# Side-chain variation in a minibinder against a Cronobacter DUF4440 protein

The starting design was a helical minibinder of 64 residues, modelled against a DUF4440 domain-containing protein from Cronobacter.

Starting design: SFREIFARHGRREGREITRELVRTEAGRRAARRFFEAHGVYNYEPAFANEEALVDLIVYLHEPI

Target sequence: MLLERLITLEQSLHGDQRRDRAWLEYLLHPQFCEVTRSGVLVSRDETIDALTQETGTACIVSDSFTLLSVNAGSAILRYRTCTPEGQRPAWRASHWVRVDETRWQLIFHQGTPAV

Computed backbone of the complex, before any changes:
Amino acid sequence: MLLERLITLEQSLHGDQRRDRAWLEYLLHPQFCEVTRSGVLVSRDETIDALTQETGTACIVSDSFTLLSVNAGSAILRYRTCTPEGQRPAWRASHWVRVDETRWQLIFHQGTPAV
Amino acid sequence: SFREIFARHGRREGREITRELVRTEAGRRAARRFFEAHGVYNYEPAFANEEALVDLIVYLHEPI
Repeated sequence: MLLERLITLEQSLHGDQRRDRAWLEYLLHPQFCEVTRSGVLVSRDETIDALTQETGTACIVSDSFTLLSVNAGSAILRYRTCTPEGQRPAWRASHWVRVDETRWQLIFHQGTPAV
Repeated sequence: SFREIFARHGRREGREITRELVRTEAGRRAARRFFEAHGVYNYEPAFANEEALVDLIVYLHEPI
């Protein structure tokens, strides 16, 4: 199912796999960019550098996934995140695009602090 | 502004500059305004601990 596939890909960014440069280069579309929760536009290379230079154990709790299918090769995954302690809630939107028969890449991500 | 700090200096230096700023009363007031401007209203617990305050500001500027 596409939903389960995209959740798995999204959640690979919520744990320690987010520090693996080869994985990020496979997962992030060449035109990837994102907007941080504070409204800063961040490029693909800036995201990869920041994630691979993180220290400590990465753990983002994610749930409430909803798939907004645009067409066969384009979907928005909307979901909610927080810390394991339930702090810093945020709504997230990720735009996934299919780049071949079986491969999807993240082309855009944005988070907004939640109440 | 905190946004300009992170855009200019990146995450590591941005964190250290933020730490210095929140040690001042002007910096703490700026942090409150910043949180409210971005819809973060349950921020007072972070003010009990300098590191928690810095972490929240950094969190808002981090990628993914």

All structures and effects on binding described here were computed, not measured.

The binder sat around the target loop carrying R37 and S38. From helix 5, binder Y59, L60 and H61 hydrogen-bonded to this loop, while R3 of helix 1 and F34 and H38 of helix 3 also met target S38. The binder's tail, E62 to I64, ran from target R37 to the target's helices and strands. Elsewhere, binder V40 rested on target P113, and binder R11 on target E54.

Each candidate carried one mutation in the binder and was compared with the parent sequence, meaning the best design up to that point.

## Helix 5 and the loop after helix 3

The first candidate was Y59W. The tyrosine had lain against target R37 and R88, with side-chain hydrogen bonds to R37 and to the backbone of R88. In the prediction, Y59W appeared to improve binding greatly, and it became the parent sequence. The tryptophan gave up those side-chain bonds but kept a backbone bond to R37, still lay against both arginines, and now reached target A90 and P113. Binder L60 also settled against target R37, and binder R11 against target A50. The broader ring probably covered this surface well enough to outweigh the lost polar contacts.

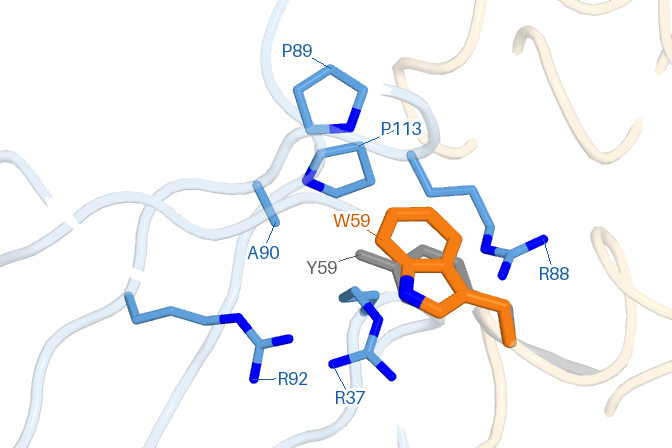
Y59W near target R37, R88, A90 and P113, with the old side chain in gray, the new one in orange and target residues in blue. Throughout, dashed lines are the polar contacts of just the one model drawn; the text follows the consensus of the predictions, so the two can differ.

V40F altered the binder's loop after helix 3, where valine touched target P113. In terms of predicted binding, it was a step backward from the parent sequence. Phenylalanine met the same proline, and binder E62 gained a salt bridge to target R37. These contacts did not explain the loss, although a rigid ring may have been awkward for the loop to accommodate.

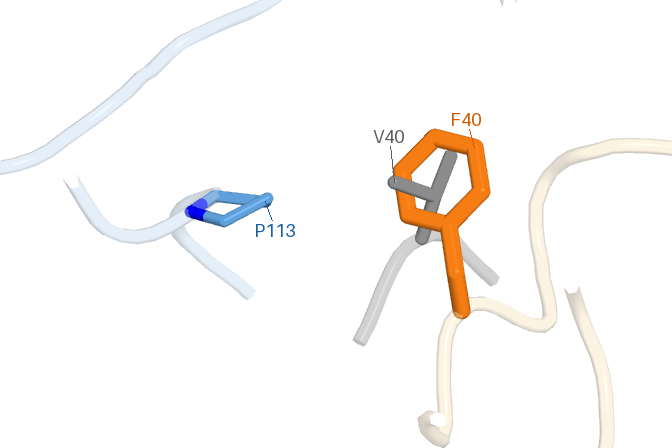
V40F beside target P113.

## The C-terminal tail and the loop glycine

I64L changed the binder's terminal residue, whose side chain lay against target L13 and H109 while its backbone bonded to target E34 and R92. By the model's reckoning, the variant was about as good a binder as the parent sequence, which was retained. Leucine preserved these contacts and added packing against target E34 and T47, suggesting that either aliphatic shape suited the site.

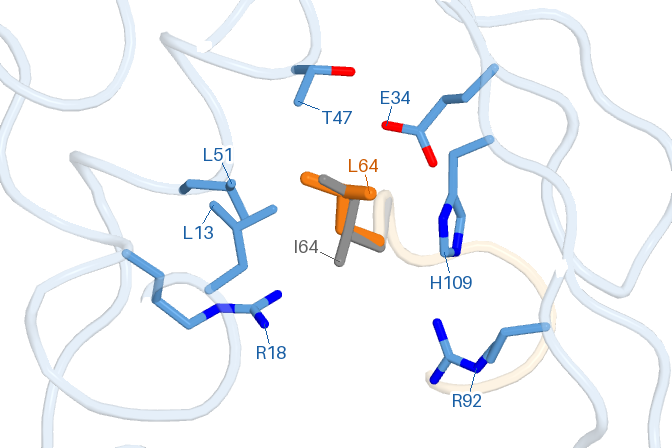
I64L among target L13, E34, T47, R92 and H109.

P63V replaced the neighbouring proline, which rested on the target helix bearing T47 and A50. In its presence, predicted binding was sharply diminished. The binder could no longer be placed reliably, so no new contacts could be read. Proline restricts the backbone, and it may have held the tail in a shape that valine could not maintain.

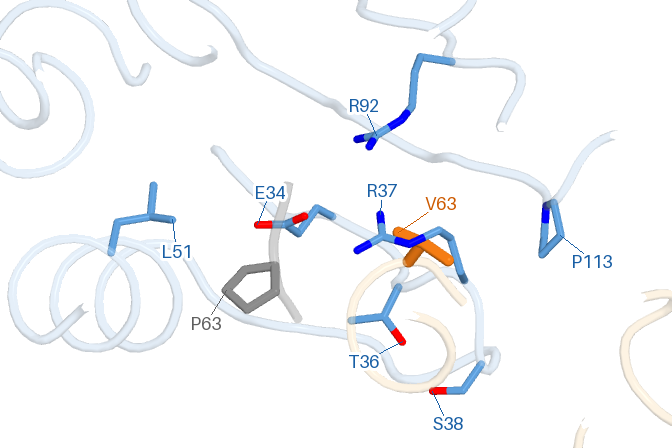
P63V superimposed on the parent's pose, near target E34, T36, R37 and L51.

I64Q put an amide where isoleucine had touched target L13 and H109. Against the target, the variant was predicted to perform far worse than the parent sequence, and no dependable arrangement of the complex emerged. Since leucine had been tolerated, the likely fault was polarity: an amide is costly to remove from water unless it finds hydrogen-bonding partners.

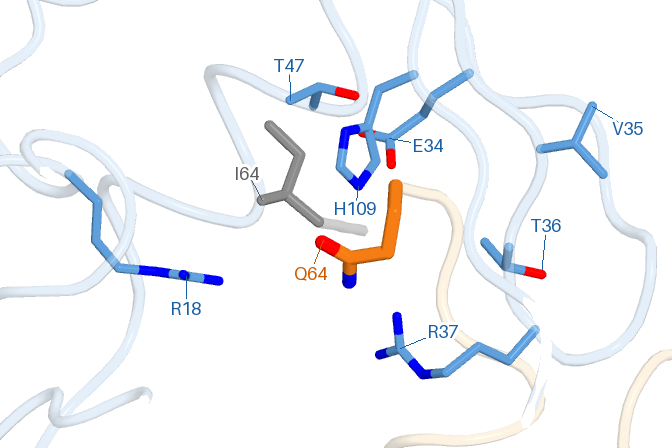
I64Q overlaid on the parent's pose, near target R18, E34, T47 and H109.

G39I added a branched side chain to a binder loop glycine that only grazed target P113. Relative to the parent sequence, it was expected to bind worse. Isoleucine made no more of that contact, and binder V40 lost its own packing on P113. Glycine can adopt backbone angles unfavourable to other residues, which may have helped to position the loop.

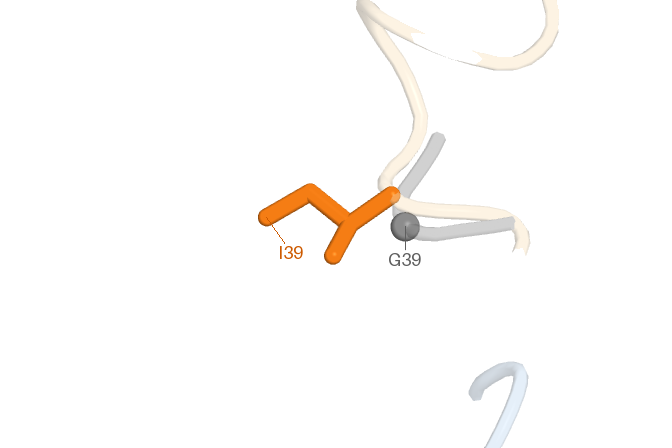
G39I, with no target residue close enough to be drawn.

P63F placed an aromatic ring where proline met target T47 and A50. The mutation appeared to impair modelled binding severely, leaving the binder's position uncertain. As with valine, hydrophobic character seemed no substitute for the compact, constrained ring of proline.

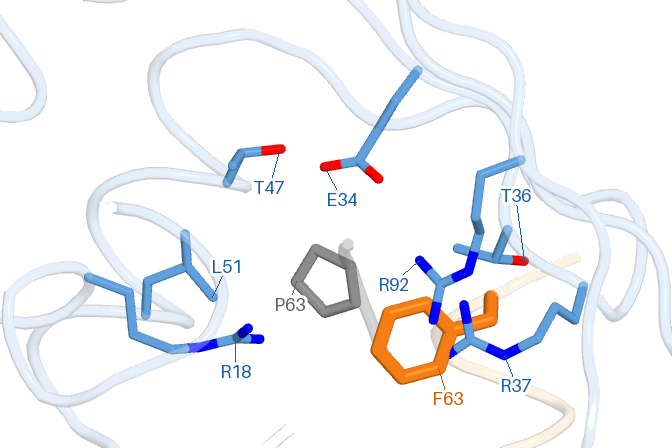
P63F laid onto the parent's pose, near target R18, T36, T47 and L51.

## Contacts with the target's A50 helix and S38 loop

R11L altered binder helix 2, where arginine leaned on target A50. In terms of computed binding, it was an improvement over the parent sequence, and it was carried forward with Y59W. Leucine scarcely reached A50, so direct contacts did not account for the gain. It may have steadied the helix or removed a poorly placed charge.

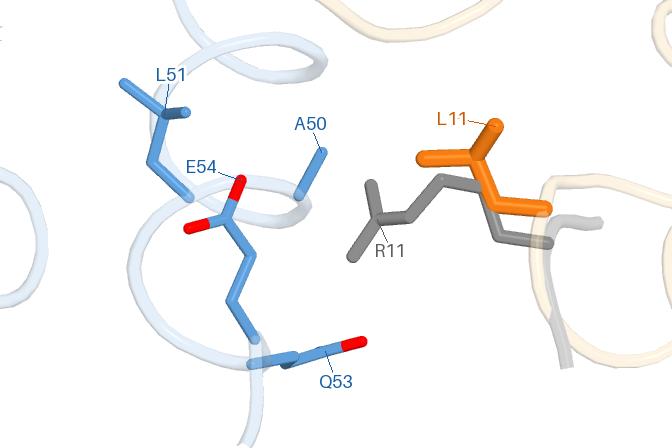
R11L near target A50, L51, Q53 and E54.

H38L replaced a histidine in binder helix 3 that touched target S38 and hydrogen-bonded to its backbone. By the model's reckoning, the variant was a stronger binder, and Y59W/R11L/H38L became the parent sequence. Leucine stayed against S38 without the hydrogen bond. Binder Y41 gained contact with target V115, while binder W59 drew away from target P113. Nonpolar packing seemed to be worth more here than the polar bond.

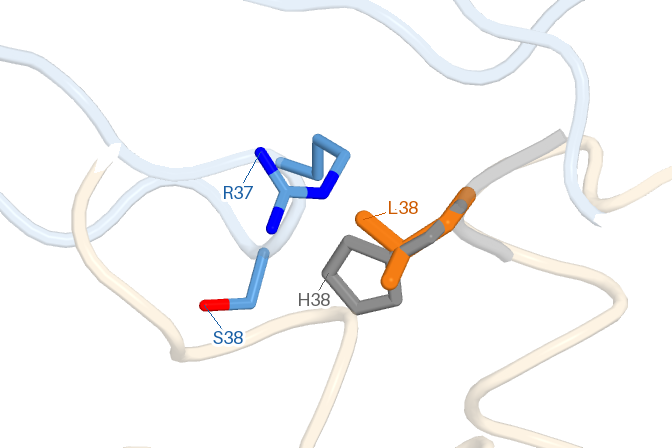
Binder H38L beside target R37 and S38.

L60P changed a helix 5 leucine that lay against target R37 and bonded through its backbone to both R37 and S38. With this mutation, computed binding appeared greatly diminished, and no trustworthy placement was found. Proline lacks an amide hydrogen and distorts helices, so it probably disturbed the backbone geometry on which those bonds depended.

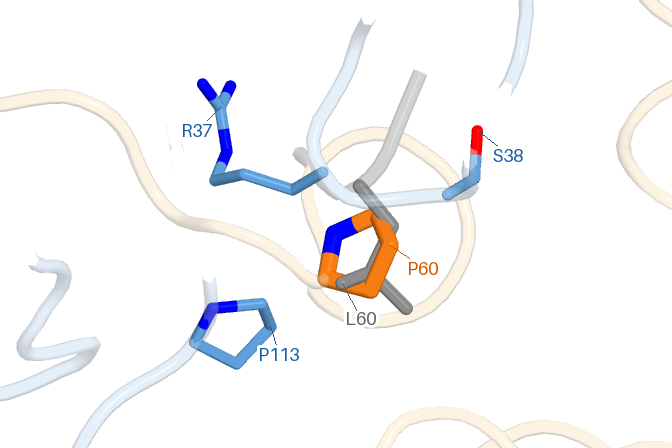
L60P superimposed on the parent's pose, near target R37, S38 and P113.

L38A shortened the binder leucine that now rested on target S38. The variant performed worse than the parent sequence in the prediction. Alanine lost the S38 contact and merely brushed target P113, although binder W59 regained its packing on that proline. Because alanine suits helices well, insufficient reach was the likelier cause.

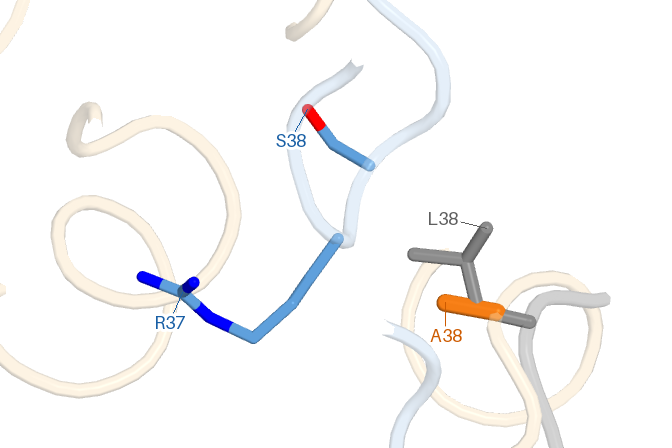
Binder L38A near target R37 and S38.

P63Y returned to the tail proline, which by now made a backbone hydrogen bond to target R18 as well as touching T47 and A50. Relative to the parent sequence, it was predicted to bind far worse, and the complex could not be modelled with confidence. Tyrosine thus behaved like valine and phenylalanine, pointing again to a need for proline's geometry.

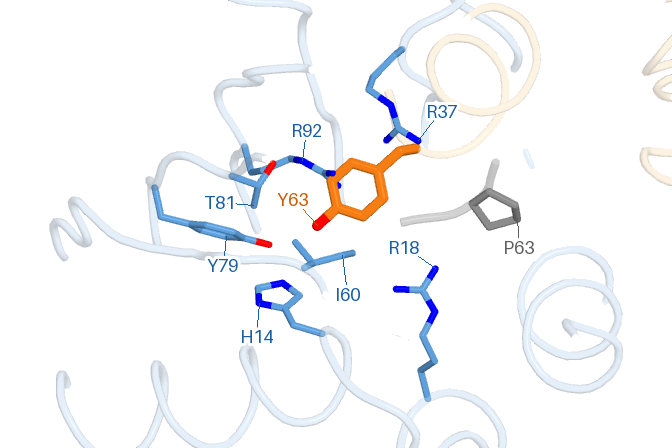
P63Y overlaid on the parent's pose, near target H14, R18, R37, Y79 and R92.

L60A trimmed the binder side chain that lay along target R37. It appeared to impair predicted binding. The backbone bonds from this position to target R37 and S38 survived, but the packing on R37 did not. Binder W59 also lost target A90, and binder I64 lost a backbone bond it had acquired to R37. New contacts from binder F34 to target S38 and from binder L56 to target R88 apparently did not compensate, suggesting that leucine helped to seat the surrounding segment.

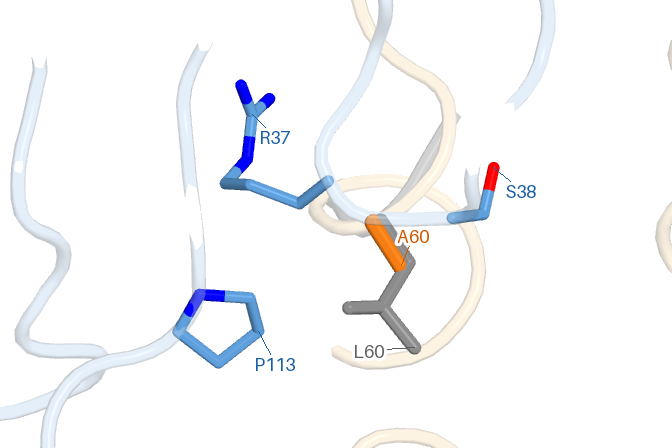
L60A beside target R37, S38 and P113.

## The surface around target R88, R37 and P113

D55W replaced a helix 5 aspartate that lay just within reach of target R88. In terms of predicted binding, it was a large step backward from the parent sequence. Yet the new tryptophan lay against R88, and binder W59 regained target P113, so the contacts alone offered no explanation. Aspartate may have supplied a charge attraction to the arginine, which would not require close packing.

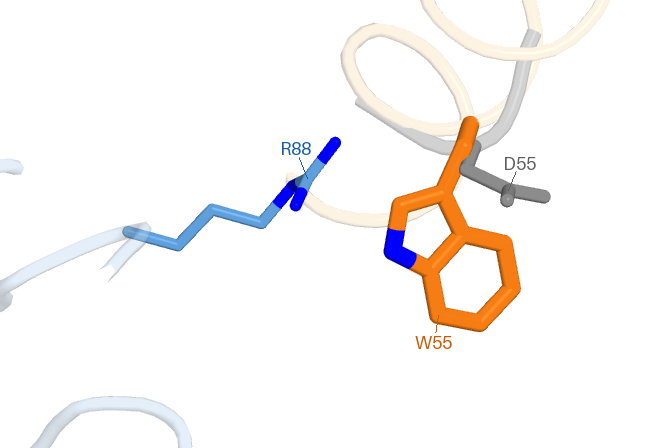
D55W beside target R88.

D55Y exchanged the same aspartate, at the fringe of target R88, for tyrosine. By the model's reckoning, this variant was a weaker binder than the parent sequence. Both Y55 and binder L56 now rested on R88. Two different rings had therefore added contact at a net cost, consistent with a preference for negative charge or small size.

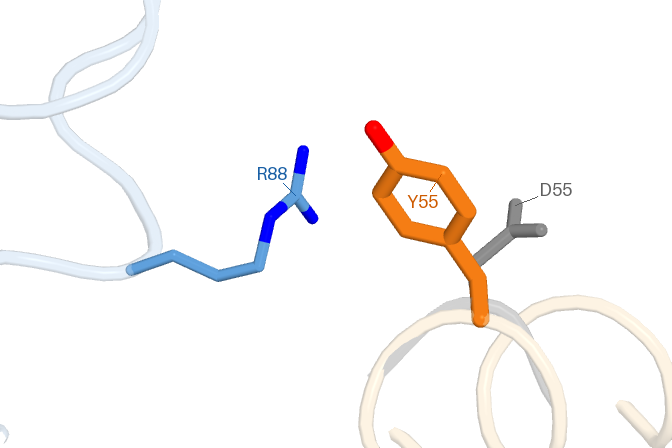
D55Y beside target R88.

E62Q neutralised a tail glutamate whose backbone bonded to target R37. In its presence, modelled binding appeared essentially unaffected, and the parent sequence was kept. Glutamine retained that bond and added one to target E54. The backbone probably mattered more here than the charge.

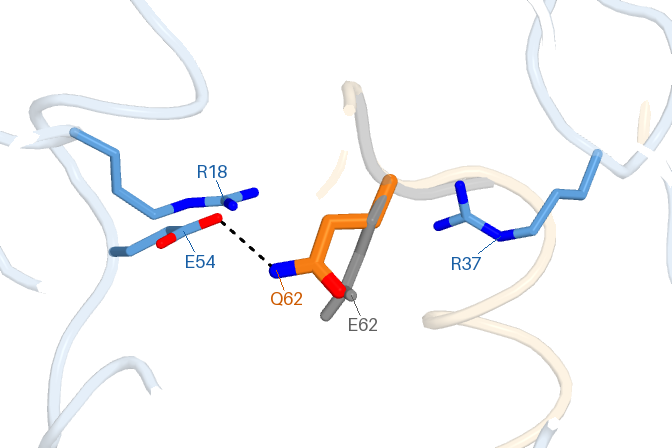
E62Q among target R18, R37 and E54.

L60F enlarged the binder leucine that touched target R37 and made backbone bonds to R37 and S38. Against the target, it was predicted to perform worse than the parent sequence. Phenylalanine kept these interactions and spread onto target S38 and P113, and binder F34, L56 and W59 gained packing. However, hydrogen bonds from binder H61 to target S38 and from binder I64 to target R37 disappeared, as did the contact of binder Y41 with target V115. The ring may have crowded its neighbours out of position.

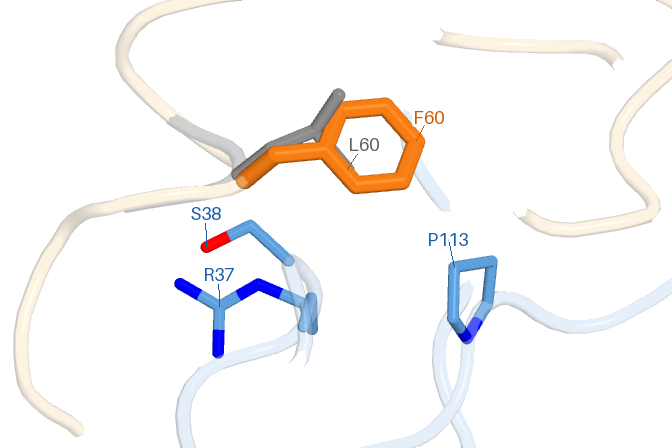
L60F near target R37, S38 and P113.

V40L lengthened the binder loop valine that sat on target P113. Relative to the parent sequence, it was expected to bind about the same, and it was not adopted. Leucine maintained the contact, and binder W59 again reached P113. Taken with V40F, this suggested a site that accepted aliphatic side chains more readily than an aromatic one.

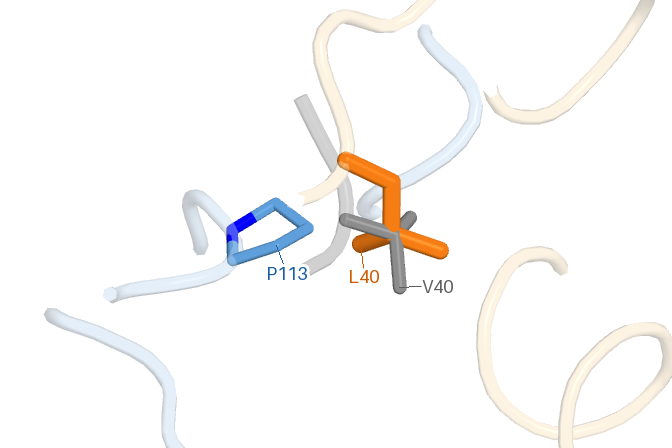
V40L beside target P113.

L38Q introduced a polar side chain where the binder's leucine met target S38. In the prediction, it appeared to impair binding greatly. Glutamine only skimmed target R37, S38 and P113. Together with histidine and alanine, it implied that this position needed both sufficient size and a nonpolar surface.

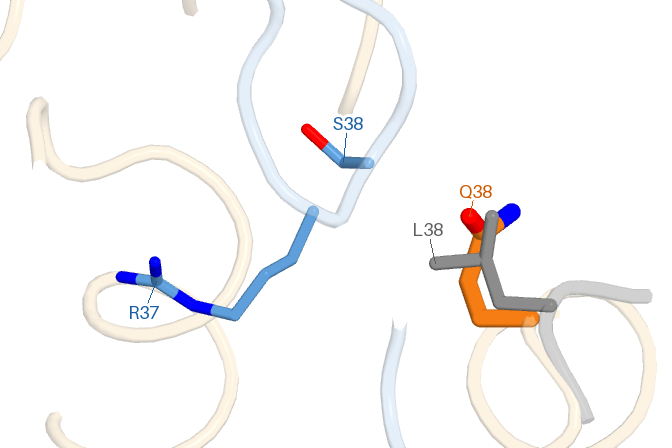
Binder L38Q near target R37 and S38.

## The interface as a whole

The best design of the series was Y59W/R11L/H38L. It was predicted to bind far better than the starting design, and its interface was modelled with confidence.

Final sequence: SFREIFARHGLREGREITRELVRTEAGRRAARRFFEALGVYNYEPAFANEEALVDLIVWLHEPI

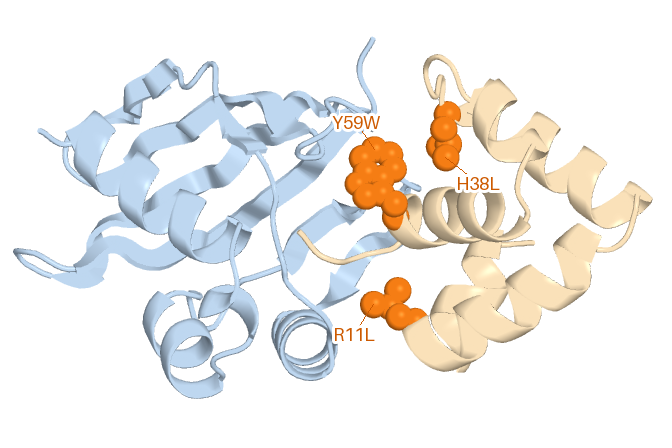
The whole final complex, with the target in pale blue, the binder in pale orange and the side chains that differ from the start as orange spheres.

The predictions favoured a binder whose residues 59 to 64 carried the interface, holding target R37 and S38 largely through backbone hydrogen bonds. Within that segment they preferred tryptophan at 59, across target R37, R88 and A90; leucine at 60, over smaller or larger side chains; proline at 63, on target T47 and A50; and isoleucine or leucine at 64, against target L13 and H109. Position 62 accepted glutamate or glutamine. Among the binder's supporting positions, they favoured leucine at 11 and 38, glycine at 39, valine or leucine at 40, and aspartate at 55.

The changes most to be avoided, by the same predictions, were replacement of P63, proline at 60, glutamine at 38 or 64, and tryptophan at 55. Added bulk was no general remedy: a larger ring was favoured at 59, whereas aromatic residues at 40, 55 and 60 lowered predicted binding even where they touched more of the target.